# Fitting a minibinder to a bacterial RidA family protein

The starting design is a 76-residue minibinder that lays its first strand alongside a strand of the target, a bacterial RidA family protein, and rests its first helix on the neighbouring hydrophobic surface.

Target sequence: MSRTRCVSVSSNLGTVLASAHLTFDDVVKCNVFLVDMADFPALNEVYASHFREPFPARTTIGVASLPLGARVEIEMVAIAPSN

Starting design: PPPPSAIITVRAHLPDDFPPLEGGSEEERERARRERIEAFDQMFDAMADALENGEVDPEDPAHVVIELPIRARAEQ

Here is the predicted structure of the unmutated complex.
């Protein structure tokens, strides 16, 4: 039983919104933070299945804890393709 | 002049606990691995969706942080 905010991304007519329209091909950096490094092999397997060359730069480290009681945090930094 | 590049940051947290990868029966260990794969795959899928269809704050479009919590499940 877990209660957590669920962010379901959808467009609403009453709000002026700009969709990002990015894919993993636009990601230039991935930061991965694990509370338990035993999770790394499974995470790395999934990561490899979602990205194609050229892969983004990646940092993966073990940490003592994460905010919100999280077990894993992944941060992806993407740049809009205006180049 | 060309428009400036936008920097979009998608951050996802996975607070779920997993069964141990060691000990127990072979079936229990396989389920523990499968649960990890499934949760991470869902996490990456949610992050991909956020990148494609994420809402950008028009007042701060250069640094967008989309926080993806554990999937909510209606149990009631």
């Amino acid at each position: 039983m877990s209660r957590t905010r669920c962010v379901s991304v959808s467009s609403n007519l009453g709000t002026v919104l700009a969709s990002a329209h990015l894919t993993f091909d636009d990601v230039v950096k991935c930061n991965v933070f694990l509370v338990d490094m035993a999770d790394f092999p499974a995470l790395n397997e999934v990561y490899a299945s979602h990205f194609r060359e050229p892969f983004p730069a990646r940092t993966t480290i073990g940490v003592a804890s994460l905010p919100l009681g999280a077990r894993v945090e992944i941060e992806m930094v993407a740049i809009a393709p205006s180049n | 002049p060309p428009p400036p590049s936008a920097i979009i940051t998608v951050r996802a947290h996975l607070p779920d606990d997993f069964p141990p990868l060691e000990g127990g029966s072979e079936e229990e260990r396989e389920r523990a691995r499968r649960e990890r794969i499934e949760a991470f795959d869902q996490m990456f899928d949610a992050m991909a969706d956020a990148l494609e269809n994420g809402e950008v704050d028009p007042e701060d479009p250069a640094h967008v942080v989309i926080e993806l919590p554990i999937r909510a499940r209606a149990e009631q």

Every structure here, and every gain, loss or tie, is computed rather than measured.

Binder residues A6, I8, V10, A12 and L14 form a ladder of backbone hydrogen bonds along target residues 71–80. The binder's helix presses F40, M43, F44 and M47 against a patch that includes target F24, V46, V72, I74 and M76, with salt bridges around the edges.

Each step tests one or more swaps in the working design, the best binder so far. Residues are the binder's unless marked as the target's.

## Step 1: L14Q+D16A+M47Y

L14 pairs with the target backbone and touches target V72, D16 grazes target R71, and M47 rests on target F24, I74 and M76. Does L14Q+D16A+M47Y give better affinity than the working design has?

No, predicted affinity is far poorer, and the swaps are dropped. The variant has no reliable placement on the target. Polar glutamine or bulky tyrosine may disrupt hydrophobic packing, but their effects cannot be separated.

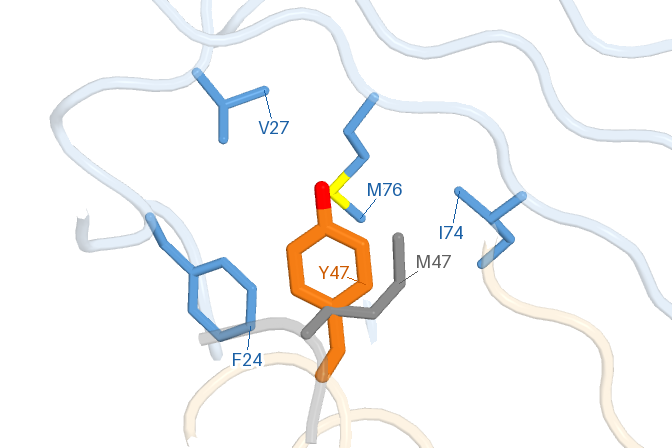
M47Y, with the old side chain in gray, the new in orange, and target F24, V27, I74 and M76 in blue. These views use one predicted model apiece and draw its polar contacts as dashes; a bond that most other predictions lack is treated as absent in the text.

## Step 2: E52A

E52 makes backbone hydrogen bonds with target H21 and L22. Does E52A help or harm binding?

Neither, really, in the prediction, so E52 stays. Alanine keeps both bonds, probably because they need no particular side chain.

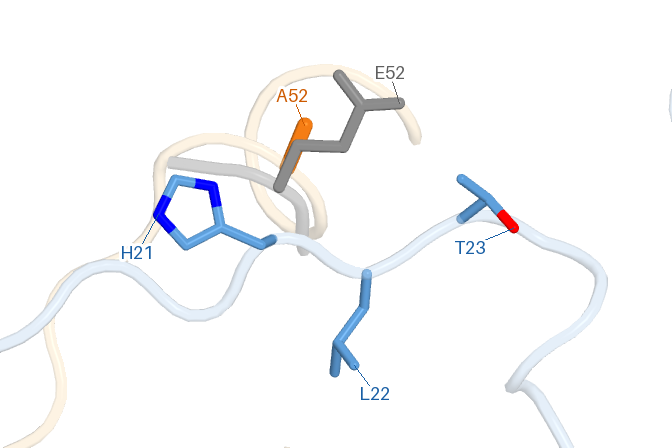
E52A beside target H21, L22 and T23.

## Step 3: P15F

P15, in the loop after the first strand, only brushes target G69, A70 and R71. Does P15F hurt or help binding?

It is predicted to help, and it joins the working design. F15 lies against target L68, G69 and A70, where its broad ring likely covers loop surface that proline hardly reaches.

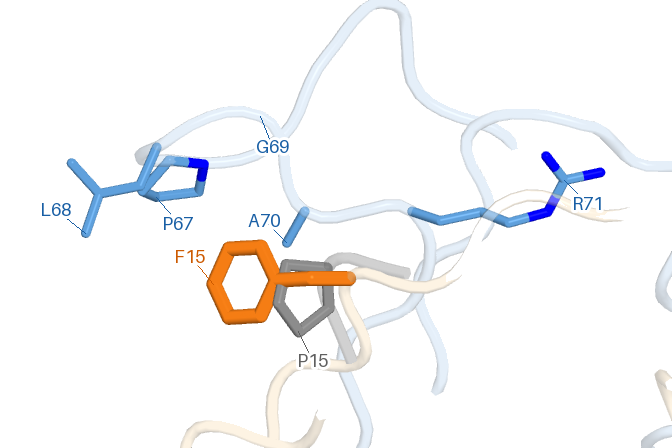
P15F beside target P67, L68, G69, A70 and R71.

## Step 4: S5R+D41E

Loop residue S5 now has only light contact with target I79, A80 and S82, while D41 on the helix hydrogen-bonds to target H50. Should S5R+D41E be a priority when choosing binders to make?

Yes, predicted binding rises, and both swaps carry forward. R5 rests on target I79 and P81 and hydrogen-bonds to target S82 and the target A80 backbone. E41 keeps the histidine bond and reaches target V46. The longer side chains plausibly outweigh two lost contacts, F44 with target F51 and M47 with target F24, though neither swap can be credited alone.

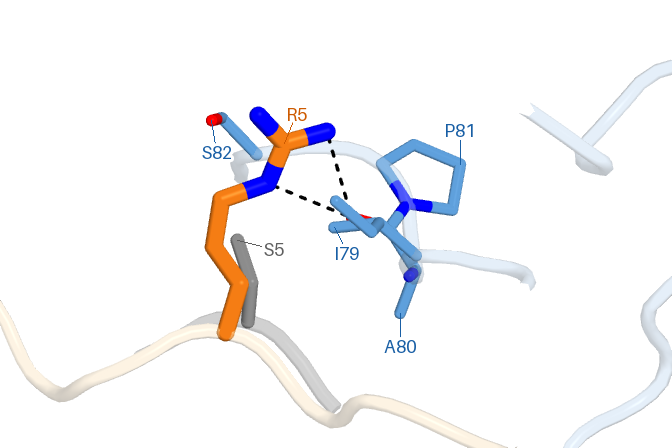
S5R beside target I79, A80, P81 and S82.

## Step 5: A48E

A48 on the helix touches target F24. Is A48E an improvement in binding?

No, modelled binding is neither better nor worse, and A48 stays. Glutamate still touches target F24, perhaps using its carbon stem while its charge remains in water.

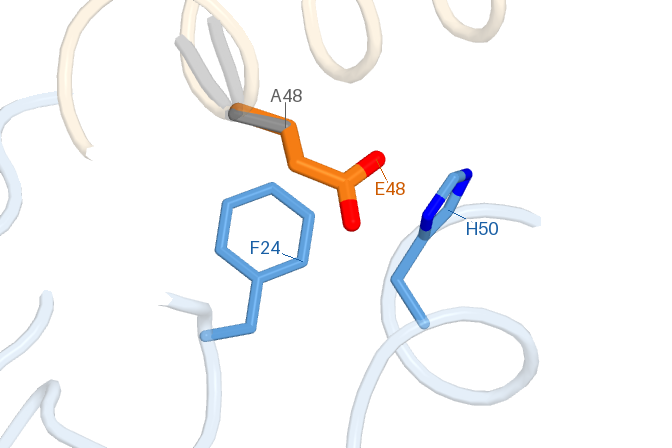
A48E near target F24 and H50.

## Step 6: H13K+V64S

H13 in the first strand contacts target A70 and hydrogen-bonds to target E73. V64, in the second strand, has no lasting target contact. Would you expect H13K+V64S to destabilise the complex?

No, predicted stability stays about the same, and the pair is set aside. K13 forms a salt bridge with target E73 and touches target P67 and A70, possibly trading one suitable polar interaction for another.

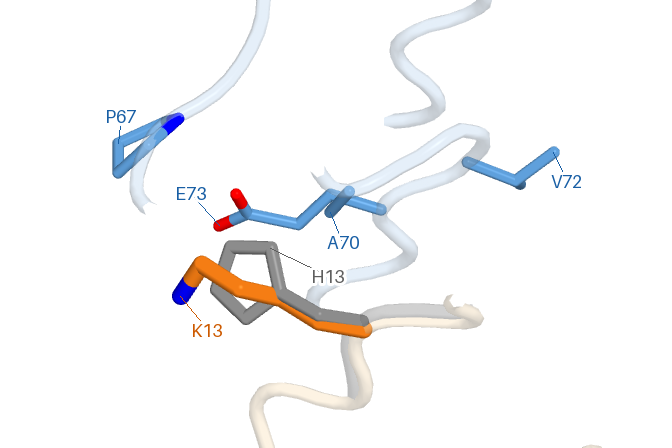
H13K among target P67, A70, V72 and E73.

## Step 7: A12R+F40N

A12 pairs with the backbone of target I74, and F40 nestles among target D39, A42, L43, V46 and V72. Does A12R+F40N give better affinity than the working design has?

No, computed affinity is far poorer, and the pair is rejected. No dependable bound arrangement emerges. Arginine may crowd the paired strands, and asparagine probably cannot replace the aromatic ring's packing; either could be responsible.

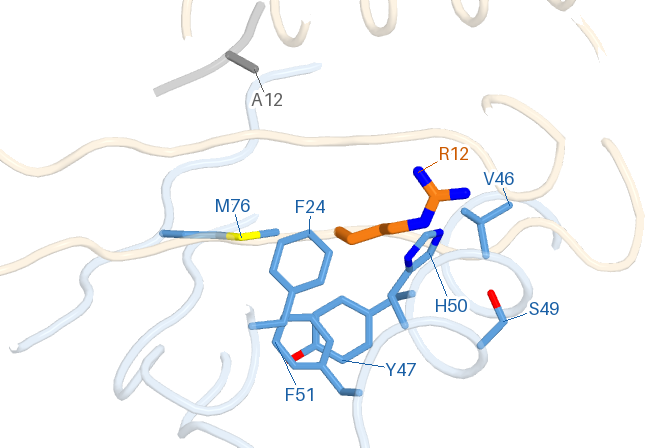
A12R, with the variant laid onto the earlier design's pose, shown with target F24, V46, Y47, H50, F51 and M76.

## Step 8: A6G+F44N+L51Q

A6 bonds to the backbone of target A80. F44 contacts target F24, V46, Y47, H50, I74 and M76, while L51 touches target L22 and F24 and bonds to the former's backbone. Does A6G+F44N+L51Q help or harm binding?

It greatly harms predicted binding and is discarded. G6 keeps its bond, but N44 reaches only target F24 and H50, and Q51 retains only its packing against target L22. Lost hydrophobic coverage is the likely cause, although no swap is tested alone.

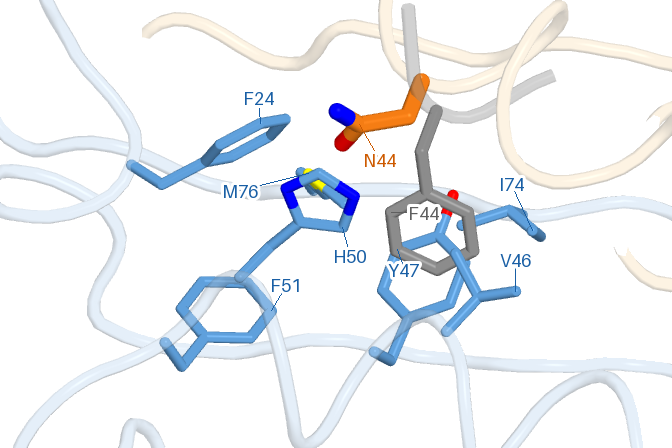
F44N among target F24, V46, Y47, H50, F51, I74 and M76.

## Step 9: R5M+A48L

R5 packs and hydrogen-bonds along target residues 79–82, and A48 touches target F24. Does R5M+A48L deserve priority?

Not particularly: predicted binding is about unchanged, so the working design stands. M5 keeps only the contact with target I79, while L48 touches target T23 and F24. A loss and a gain may cancel, or the arginine's bonds may matter little.

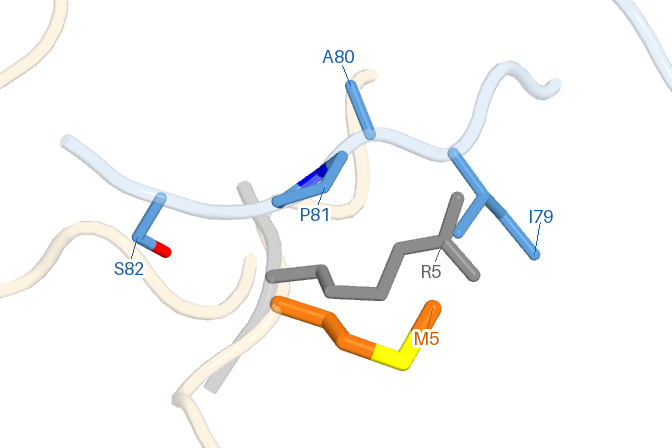
R5M beside target I79, A80, P81 and S82.

## Step 10: L14E+L21T+D57E

L14 leans on target V72. In the loops, L21 touches target A38 and D57 skims target T15, V16 and L17. Is L14E+L21T+D57E an improvement in binding?

No, it is a predicted regression and is not kept. E14 preserves its backbone bonds and its contact with target V72, T21 scarcely reaches target A38, and E57 settles against target L17. M43 also loses target V72. A charge beside that hydrophobic valine may be costly, as may the shorter side chain at position 21.

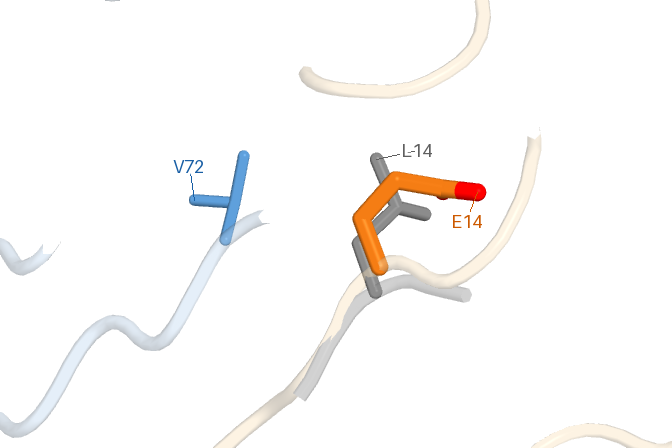
L14E beside target V72.

## Step 11: D16V+I37E+E67D

D16 grazes target R71, I37 on the helix rests on target A42, E45 and V46, and E67 in the second strand has no stable target contact. Would you expect D16V+I37E+E67D to destabilise the complex?

No, computed stability is about the same, and the swaps are left behind. V16 and D67 make only glancing contacts. E37 still touches target A42 and V46 but sits near the like charge of target E45. Salt bridges from D17 to target R71 and from R33 to target E45 disappear. The contacts do not explain why this is tolerated.

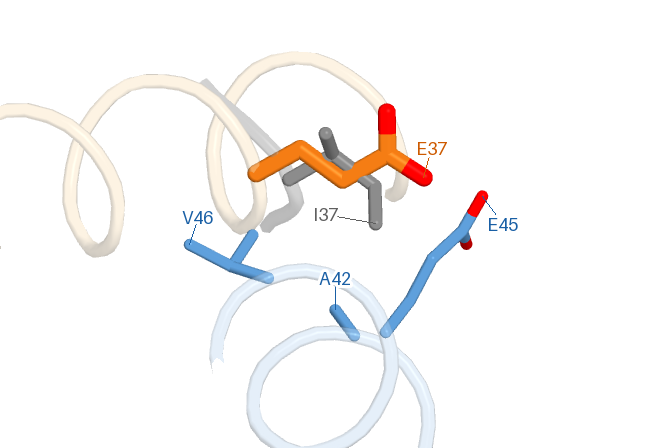
I37E beside target A42, E45 and V46.

## Step 12: D17N+R33K+R36L

Loop residue D17 and helix residues R33 and R36 form salt bridges with target R71, E45 and D39, respectively. Does D17N+R33K+R36L give better affinity than the working design has?

No, predicted affinity is far poorer, and the set is dropped. K33 keeps its bridge, but N17 loses touch with the target and L36 meets target L43 and V46 as the binder shifts position. Since the D17 bridge vanishes without a net penalty in step 11, losing R36 as a locating charge is a plausible, unproven cause.

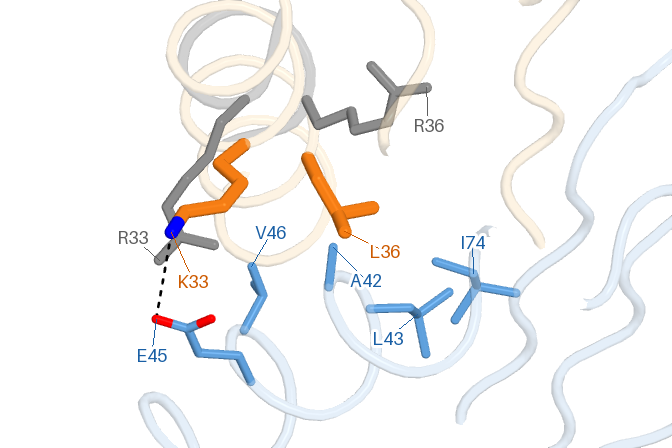
R36L and R33K, with the earlier binder laid onto the variant's pose, near target A42, L43, E45, V46 and I74.

## Step 13: G54L

G54, in the loop after the helix, bonds to the backbone of target A20. Does G54L help or harm binding?

Neither, by the computed estimate, so G54 remains. Leucine keeps the bond and adds no packing of its own, which may explain the tie despite contacts gained by M47 and E55.

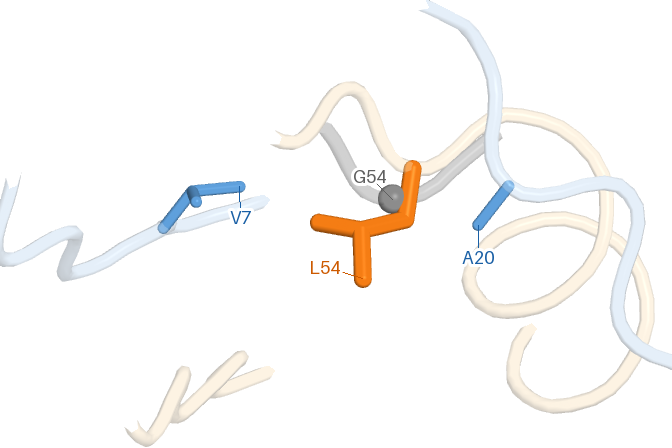
G54L near target V7 and A20.

## Step 14: V10A+P69V

V10 pairs with the backbone of target M76, and P69 in the second strand brushes target T4. Does V10A+P69V hurt or help binding?

It is predicted to do neither and is not adopted. A10 preserves the pairing, V69 makes no lasting contact, and E41 loses its bond to target H50. Position 10 seems to contribute mainly through its backbone.

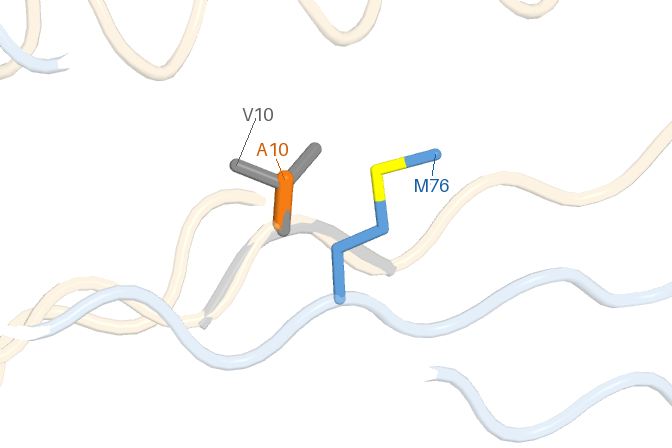
V10A beside target M76.

## Step 15: E52R+P61A+E75R

E52 bonds through its backbone to target H21 and L22, while the binder's loop residues P61 and E75 have no regular target partners. Should E52R+P61A+E75R be a priority?

There is no particular reason: expected binding is about unchanged, and the working design stays. R52 keeps both bonds, and the other two positions remain unengaged. As with E52A, the charge at position 52 appears unimportant.

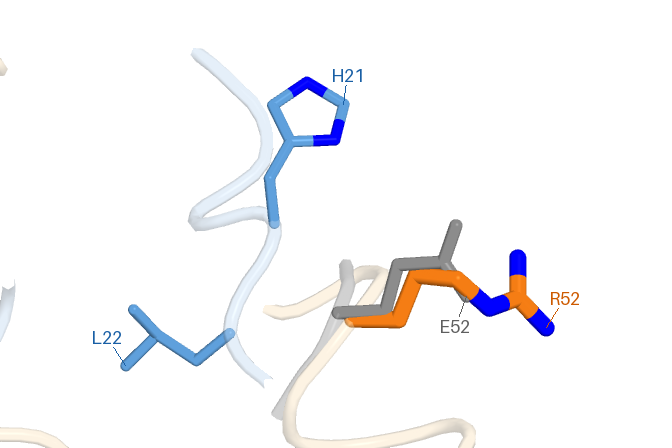
E52R beside target H21 and L22.

## Step 16: I8L

I8 in the first strand touches target L22 and pairs with the backbone of target A78. Is I8L an improvement in binding?

No, predicted binding is neither better nor worse, and I8 stays. Leucine makes the same contacts, probably because it matches isoleucine in size and hydrophobicity.

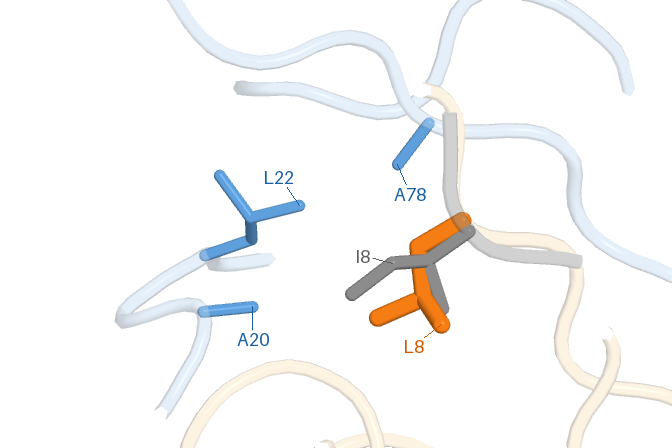
I8L near target A20, L22 and A78.

## Step 17: E30A+I37L+G54V

E30 on the helix has no persistent target contact, I37 rests on target A42, E45 and V46, and G54 bonds to the backbone of target A20. Would you expect E30A+I37L+G54V to destabilise the complex?

No, the complex is predicted to be stabilised, and all three swaps carry forward. A30 stays unengaged, L37 touches target A42 and E45, and V54 keeps its bond. Elsewhere, M47 regains target F24, and E52 adds packing and a hydrogen bond with target H21. Alanine and leucine both favor helices and may help this one settle, but no single swap can claim the gain.

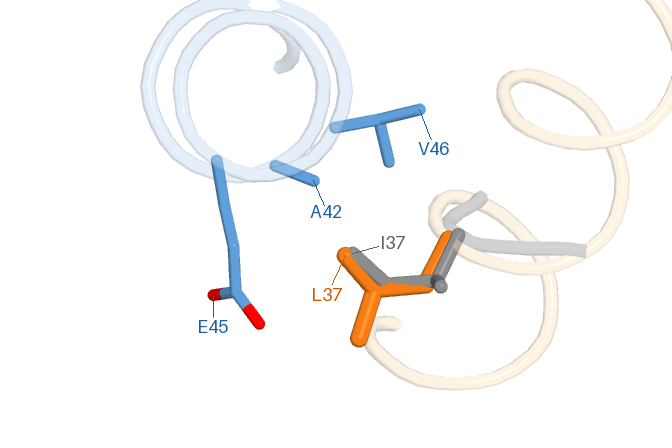
I37L beside target A42, E45 and V46.

## The final design: S5R+P15F+E30A+I37L+D41E+G54V

The best design overall combines steps 3, 4 and 17, and is predicted to bind far better than the start, with a confidently modelled interface.

Final design: PPPPRAIITVRAHLFDDFPPLEGGSEEERARARRERLEAFEQMFDAMADALENVEVDPEDPAHVVIELPIRARAEQ

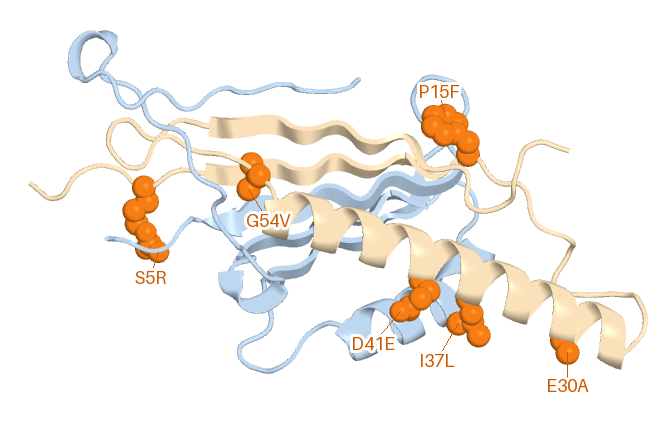
The whole final complex, with the target in pale blue, the binder in pale orange, and side chains that differ from the start as orange spheres.

## What this target wants from a binder

The predictions favor a binder that pairs its backbone with target residues 71–80 through positions 6, 8, 10, 12 and 14, with further backbone bonds from 51, 52, 54 and 56. Side chains at 10, 52 and 54 have some freedom, and either isoleucine or leucine suits position 8.

They also favor a broad hydrophobic face: aromatic rings at 40 and 44, methionines at 43 and 47, and leucines at 14 and 51. Phenylalanine at 15 extends coverage to target residues 68–70 and is the only gain traced to one swap. Around the rim, the favored design sets R36 against target D39 and R11 against target E75. Long polar side chains at 5 and 41 are supported as a pair, and A30, L37 and V54 as a group.

The predictions argue against polar or charged replacements at 14, 40, 44 and 51, bulkier residues at 12 and 47, and removing the charges at 17 and 36 together. Each warning comes from combined swaps, so the share belonging to any one position remains uncertain.